# Fitting a minibinder to a helix-turn-helix regulator

How do you grip a patch of protein that is mostly nonpolar but has charges along its edges? Small alanines and bulkier hydrophobic side chains make an uneven surface, and a partner has to follow its contours without stranding polar groups away from water.

The target here is a helix-turn-helix transcriptional regulator from Alphaproteobacteria, possibly a single domain of it, and the binder has 79 residues. Every structure below is computed, and every gain, loss or tie is an estimate rather than a measurement.

Target sequence: MEPTDFKKWRKSLRFSQRDAAHALGLKRRMIQYYEKGERDGEAVEIPLAVRLACYAISEGVADYAGPHRKVKKR

Starting binder: MSQDEIAAEFRALSPAEKAEARRILRNMRSVIRAKLKAPKKHGLSPEEIASYKRKLKLIKYHAKAAGDKGDWSGDEELS

Folding the sequences together gives this model.
């Protein structure tokens, strides 16, 4: 799941960053890192369990790349 | 990918990953339930309410695939 896919997921649910933080059990700052794709200049990877949970409620599953694939094109 | 294919991915997770997935799915349920308990406060249209109710069903389905044994009653009574 790419950073832009994560932001699209959050907005499709009408979740604020605080809603997403609560839903994923994360700090709001971590949501911001996932949406940016980096933390202090280093790439941030979204864990598999988080990616699957996001896809679990994505009707149509248009941007799901699975645990084995990264989506490069926007 | 179908919901059945996504459920298969949950079933294939390691025990530690399943535990994390169940925790996250329960947290997502809690956020969506809170919105459904106050739909006017959150400005929800009837279409958005129906969409959230479908998402609660999907959360339950996938939580069971991840091994959740807990009680999921009460979602039907919302908005």
């Amino acid at each position: 799941m790419e950073p832009t896919d994560f932001k699209k997921w959050r907005k499709s649910l009408r979740f604020s960053q605080r809603d997403a933080a609560h839903a994923l059990g994360l700090k709001r700052r971590m949501i911001q890192y996932y949406e940016k794709g980096e933390r202090d200049g280093e790439a941030v990877e979204i864990p598999l369990a988080v990616r699957l949970a996001c896809y679990a409620i994505s009707e149509g599953v248009a941007d799901y790349a699975g645990p084995h694939r990264k989506v490069k094109k926007r | 990918m179908s919901q059945d294919e996504i459920a298969a991915e949950f079933r294939a997770l390691s025990p530690a990953e399943k535990a994390e997935a169940r925790r996250i799915l329960r947290n997502m349920r809690s956020v969506i339930r809170a919105k459904l308990k106050a739909p006017k406060k959150h400005g929800l249209s009837p279409e958005e309410i129906a969409s959230y109710k479908r998402k609660l069903k999907l959360i339950k389905y996938h939580a069971k695939a991840a091994g959740d044994k807990g009680d999921w009653s009460g979602d039907e009574e919302l908005s």

Each variant is made from the running best and compared with it. Residues belong to the binder unless marked as the target's.

## Helix 1 and its surroundings

What does F10→L/I24→V do to the starting design? Predicted affinity stays about the same, so the start remains the running best. In helix 1, leucine keeps the phenylalanine's contact with target L52 but misses target A56. In helix 2, valine holds target L24 and A53 while releasing A49 and V50. This much trimming seems tolerable, although opposing effects could cancel.

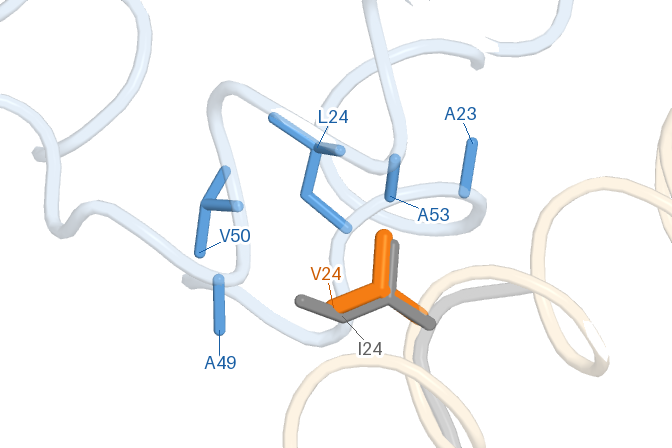
I24→V near target L24, A49, V50 and A53, with the old side chain gray, the new one orange and the target's residues blue. Each close-up shows one of several predicted models, with close polar atoms joined by dashes; a bond that most other predictions lack is treated as absent in the text.

How does M1→W/R23→S fare? There is little change in predicted affinity, and neither mutation is kept. At the N terminus, methionine only grazes target V61, whereas tryptophan lies against target A65, G66 and P67. In helix 2, serine gives up the arginine's faint contact with target L24 and G25. K55 also loses its salt bridge to target E59, so the added packing comes with losses.

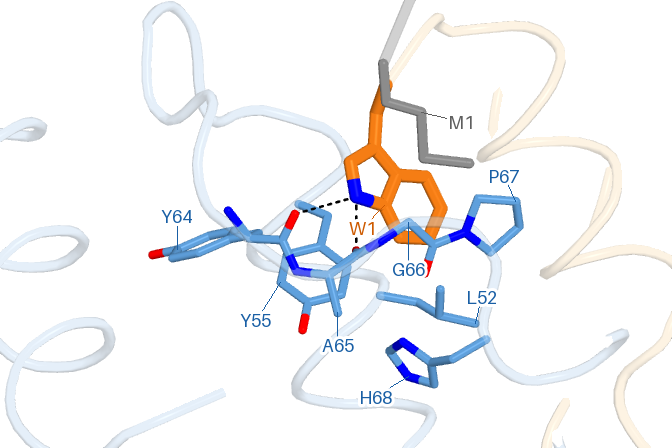
M1→W near target A65, G66 and P67.

And I6→R/L44→M? Predicted affinity again holds steady, leaving the start in place. Position 6 in helix 1 trades packing on target A56 for packing on target Y55 and a hydrogen bond to the backbone of target S58. Loop residue 44 loses its marginal contact with target R14, and the K55 salt bridge disappears here too. Position 6 appears able to accept a long, charged side chain.

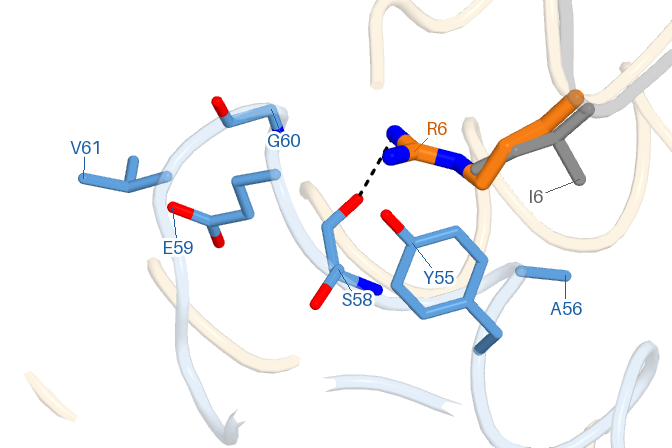
I6→R near target Y55, A56 and S58.

## Helices 2 and 3 along the nonpolar patch

What follows from Y52→L/K55→R, both in helix 3? Predicted affinity decreases, and the pair is dropped. Arginine preserves the lysine's contacts with target L13, I57 and E59 and adds a hydrogen bond to target S12. Leucine packs against target L13 but has no hydroxyl to replace the tyrosine's hydrogen bond to that residue's backbone. That missing bond is a plausible cost, though arginine may contribute.

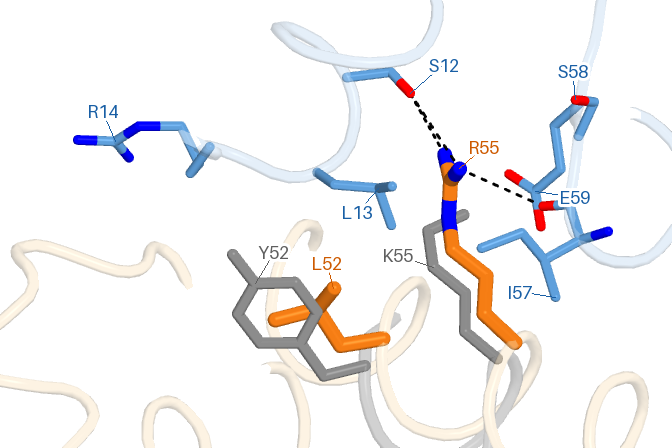
Y52→L/K55→R near target S12, L13, I57 and E59.

What about F10→L/V31→I? Predicted affinity increases, and this variant becomes the running best. L10 again rests on target L52. In helix 2, isoleucine retains the valine's contacts with target F15, H22 and A23 and also reaches D19. Nearby, R23 gains a hydrogen bond to the backbone of target L24, and N27 to those of target H22 and A23, while M28 leaves target A23 and A53. The extra carbon at 31 may seat the helix more snugly, but neither mutation is tested alone.

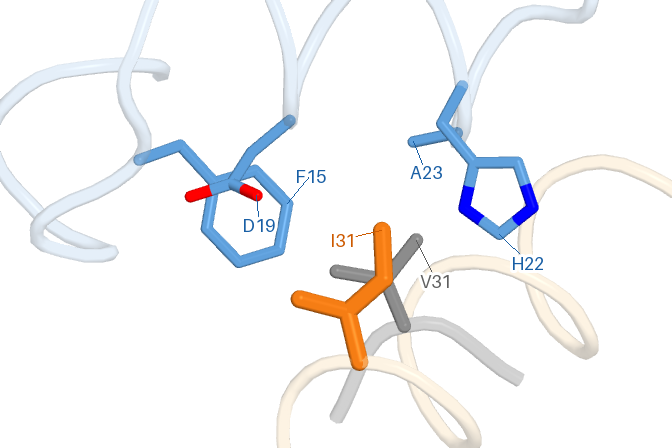
V31→I near target F15, D19, H22 and A23.

Where does L10→P/L58→Y lead? It brings a large decrease in predicted affinity and is discarded. Proline loses the contact with target L52, as does neighboring E9, and the binder shifts on the target. Tyrosine in helix 3 still packs on target I57, as leucine did. Proline lacks a backbone NH and may distort helix 1, though the bulkier ring at 58 could also force the movement.

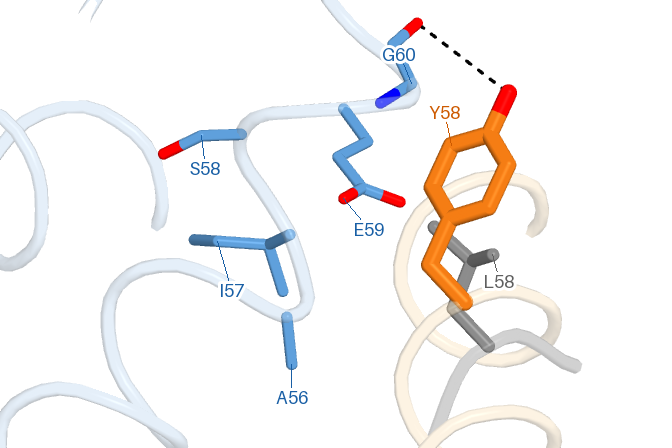
L58→Y near target A56, I57 and E59.

What is the effect of E9→D/N27→H? Predicted affinity decreases, so the running best stands. In helix 1, aspartate keeps the packing on target L52 and adds contact with target P67, a hydrogen bond to target Y64 and a salt bridge to target R69. Histidine preserves the asparagine's backbone bonds, although R23 loses its own. The contacts do not readily explain the decrease, but aspartate's weaker preference for helices might play a part.

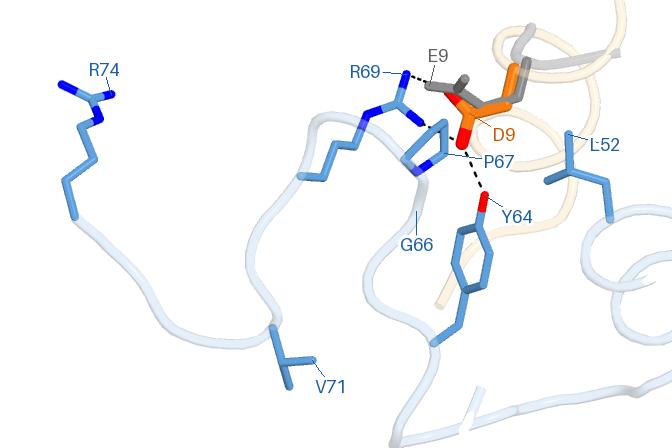
E9→D near target L52, Y64, P67 and R69.

How do I24→V/Y52→L behave together? The result is a decrease in predicted affinity, and both are set aside. Valine no longer reaches target V50, while leucine keeps the packing on target L13 but forfeits the backbone hydrogen bond. Both variants containing Y52→L have declined, whereas I24→V earlier belonged to a neutral pair. This suggests that the tyrosine matters, without proving it.

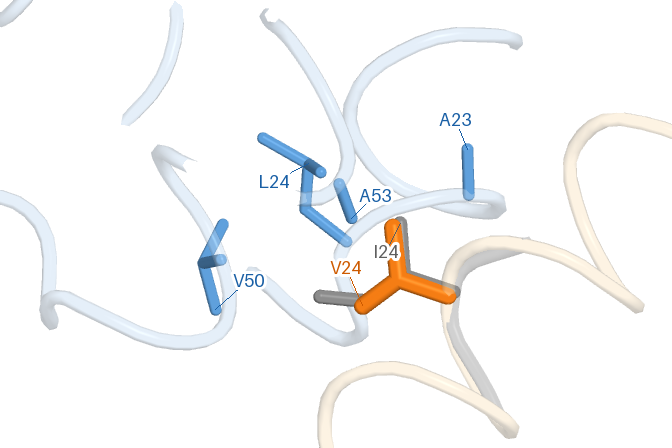
I24→V near target L24, V50 and A53.

## The rim of the interface

What happens with E20→Q/K53→H? An increase in predicted affinity makes this the running best. Glutamine in helix 2 packs on target A49 just as glutamate did, and position 53 in helix 3 has no stable contact with the target before or after. R23 loses its backbone hydrogen bond. The contacts leave the gain unexplained; shedding a charge beside a nonpolar surface might help, as might an effect of histidine within the binder.

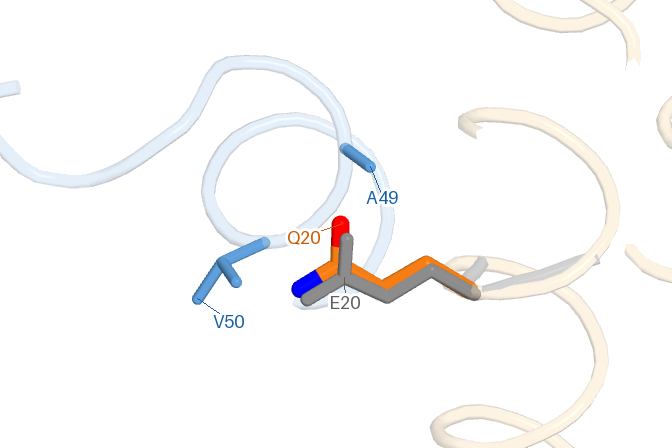
E20→Q near target A49 and V50.

What does K35→F/K57→A change? Predicted affinity is essentially unmoved, and the pair is not retained. Phenylalanine in helix 2 keeps the lysine's packing on target F15 but cannot form its salt bridge with target D19. Position 57 in helix 3 stays clear of the target either way. The salt bridge appears dispensable here, perhaps because one aromatic ring packs well against another.

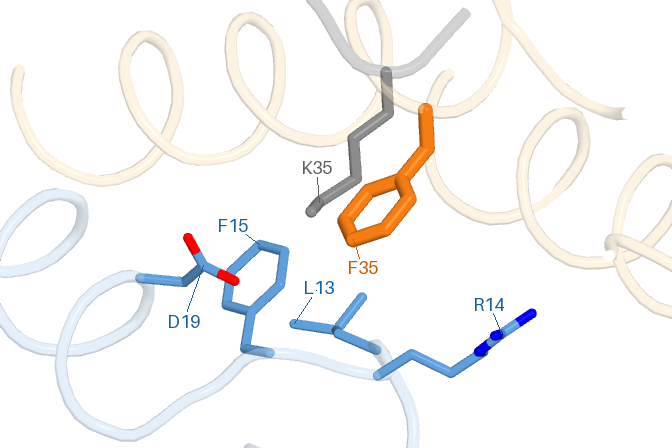
K35→F near target F15 and D19.

## The central hydrophobic contacts

What comes of A21→S/L25→Q, both in helix 2? Predicted affinity decreases sharply, and the running best is unchanged. Alanine only brushes target A49 and A53, and serine brushes A49 alone. Glutamine replaces the leucine's packing on target A53 with glancing contacts to A53 and A56. Both mutations put polar groups against target methyl groups, which probably offer nothing in exchange for the water displaced.

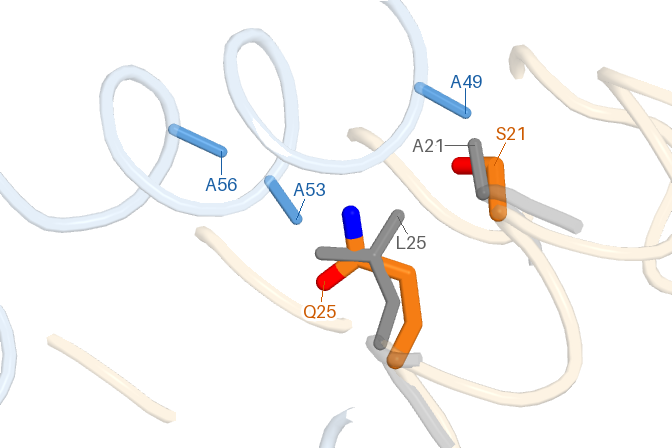
A21→S/L25→Q near target A49, A53 and A56.

How does the binder respond to M28→I/I59→V? With a decrease in predicted affinity, so neither carries forward. Methionine in helix 2 now reaches target W9, whereas isoleucine meets target F15 instead. In helix 3, the smaller valine still packs on target I57. A flexible, unbranched chain at 28 may reach into the site more easily, though the lost carbon at 59 could matter too.

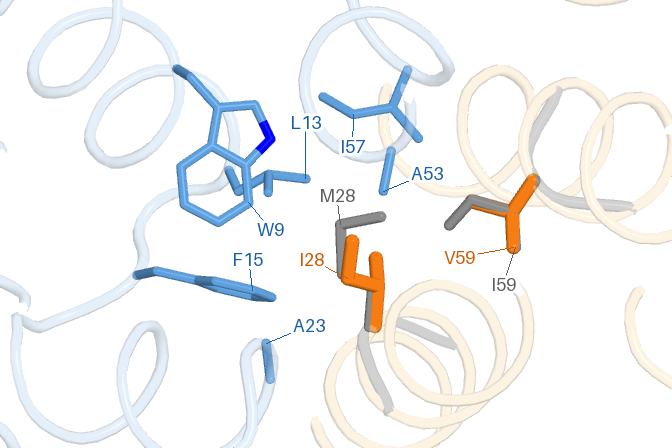
M28→I/I59→V near target W9, F15 and I57.

What about L10→W/E48→A? Predicted affinity shows a large decrease, and the variant is rejected. Tryptophan adds target A53 to the contact with target L52, but L25 loses its hold on that same alanine, and Q3 loses a hydrogen bond to the backbone of target S58. In helix 3, alanine still touches target R14, without the glutamate's salt bridge. The large ring may crowd the interface, though its effect cannot be separated from that of E48→A.

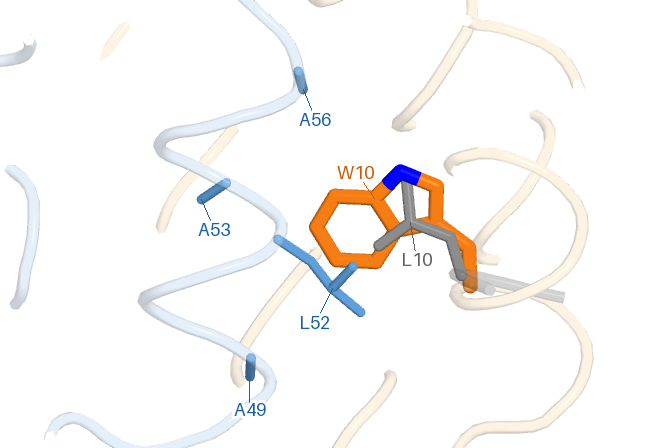
L10→W near target L52, A53 and A56.

What is the outcome of I31→F/E48→N? Predicted affinity is about level, and the running best stays. Phenylalanine meets the same target residues as isoleucine, while its neighbors rearrange: M28 gains contact with target L13 and I32 leaves target F15. Asparagine packs on target R14 with no salt bridge. Position 31 seems to have room for a ring, and the charge at 48 seems optional, which hints that tryptophan was the greater burden in the previous variant.

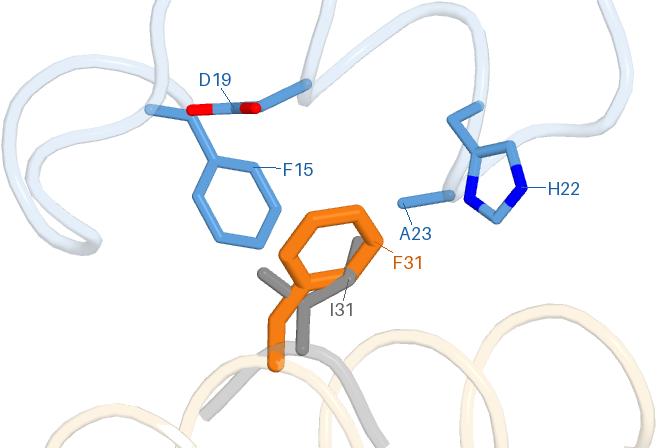
I31→F near target F15, D19, H22 and A23.

How does L10→V/L58→A compare? Predicted affinity decreases steeply, and both leucines stay. Valine still touches target L52, but alanine only skims target I57, which leucine packed against. Q3 and H62 lose their hydrogen bonds to the backbones of target S58 and A56, respectively. Shrinking both side chains probably loosens the fit along this target helix.

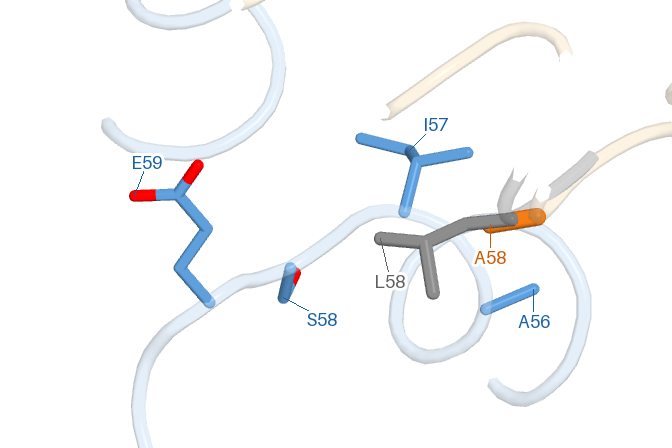
L58→A near target A56 and I57.

## Polar side chains beside the patch

What does N27→M/K55→E bring? The decrease in predicted affinity is large, so the pair goes no further. Methionine packs on target H22 and A23 but cannot make the asparagine's hydrogen bonds to their backbones. Glutamate keeps the lysine's contact with target L13 while placing a negative charge near target E59. Lost bonds and repulsion are both credible causes.

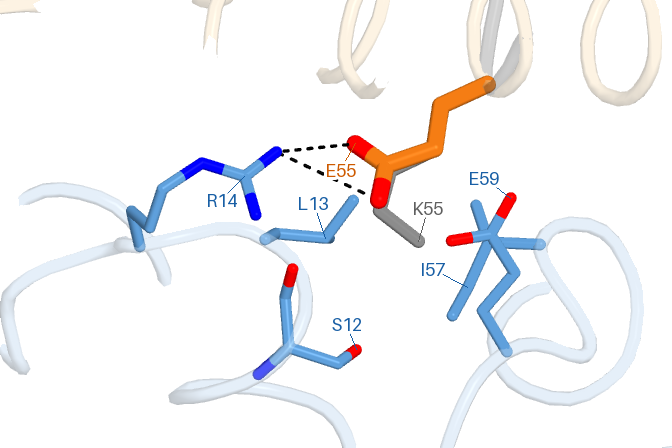
K55→E near target L13, I57 and E59.

And Q20→L/K35→L? Predicted affinity decreases markedly, and neither leucine is adopted. Position 20 still packs on target A49, but position 35 loses both target F15 and the salt bridge to target D19. I31 also lets go of target D19, and I32 of target F15. Since the variant with F35 tolerated losing the salt bridge, lost packing looks the likelier explanation, with the role of L20 unresolved.

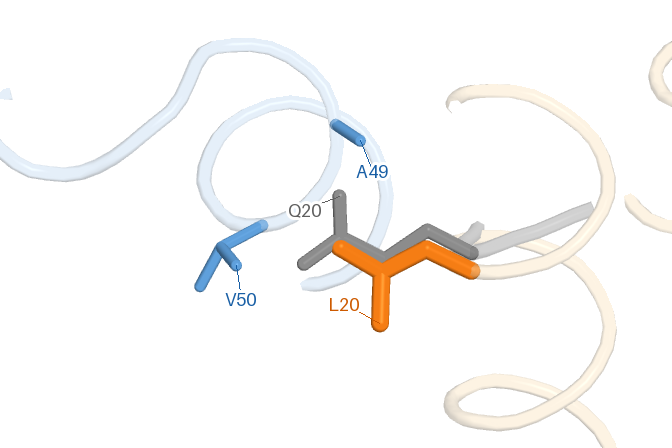
Q20→L near target A49 and V50.

What difference does E48→Q/I59→M make? Very little to predicted affinity, and the running best is kept. Glutamine packs on target R14 without a salt bridge, methionine takes over the contact with target I57, and L25 slips off target A53. As with asparagine, a neutral amide appears to serve at 48.

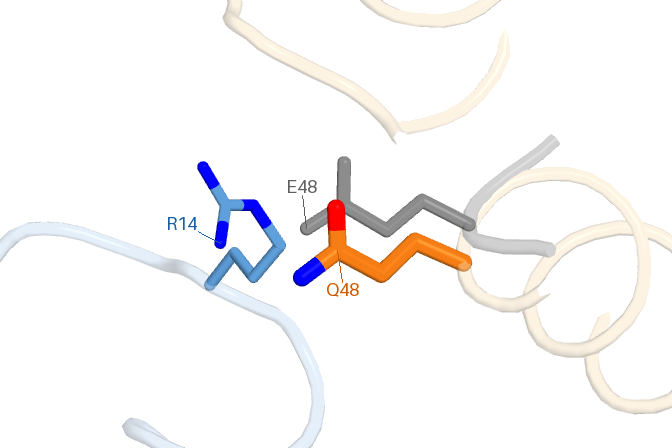
E48→Q beside target R14.

How does Y52→P/I59→L turn out? A large decrease in predicted affinity rules it out. Leucine maintains the contact with target I57, but proline loses both the packing and the hydrogen bond at target L13. E48 also stops packing on target R14, and I32 on target F15. Proline probably disturbs helix 3 in addition to removing the tyrosine's contacts.

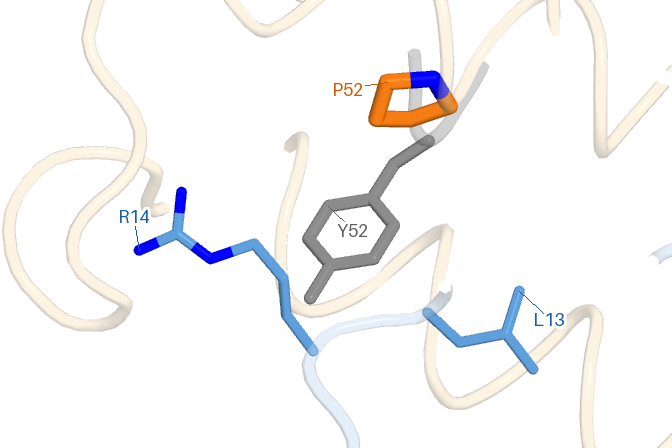
Y52→P near target L13 and R14.

## What this target wants from a binder

The best design overall carries F10→L/E20→Q/V31→I/K53→H. Its interface is modelled with confidence, and its predicted affinity shows a large increase over the start.

Final binder: MSQDEIAAELRALSPAEKAQARRILRNMRSIIRAKLKAPKKHGLSPEEIASYHRKLKLIKYHAKAAGDKGDWSGDEELS

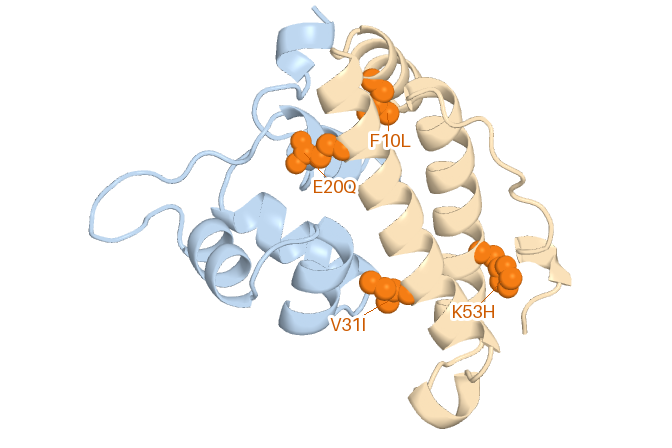
The final complex, with the target pale blue, the binder pale orange and the side chains that differ from the start as orange spheres.

Because the mutations come in pairs, preferences at single positions are inferences. The predictions favor a continuous hydrophobic face: L10 on target L52, I24 and L25 on target A53, flexible M28 reaching target W9, and L58 with isoleucine or methionine at 59 on target I57. Target F15 is best served by isoleucine or phenylalanine at 31, together with lysine or phenylalanine at 35.

Around that face, the predictions favor side chains that hydrogen-bond to the target's backbone, notably N27 and Y52, along with the paired Q20 and H53. Salt bridges from 35 and 48 appear replaceable where packing survives, and extra contacts alone do not ensure a gain.

The changes to avoid are prolines within the helices, polar groups at 21 and 25 together, much larger or smaller side chains at 10 and 58, and a negative charge at 55 beside target E59.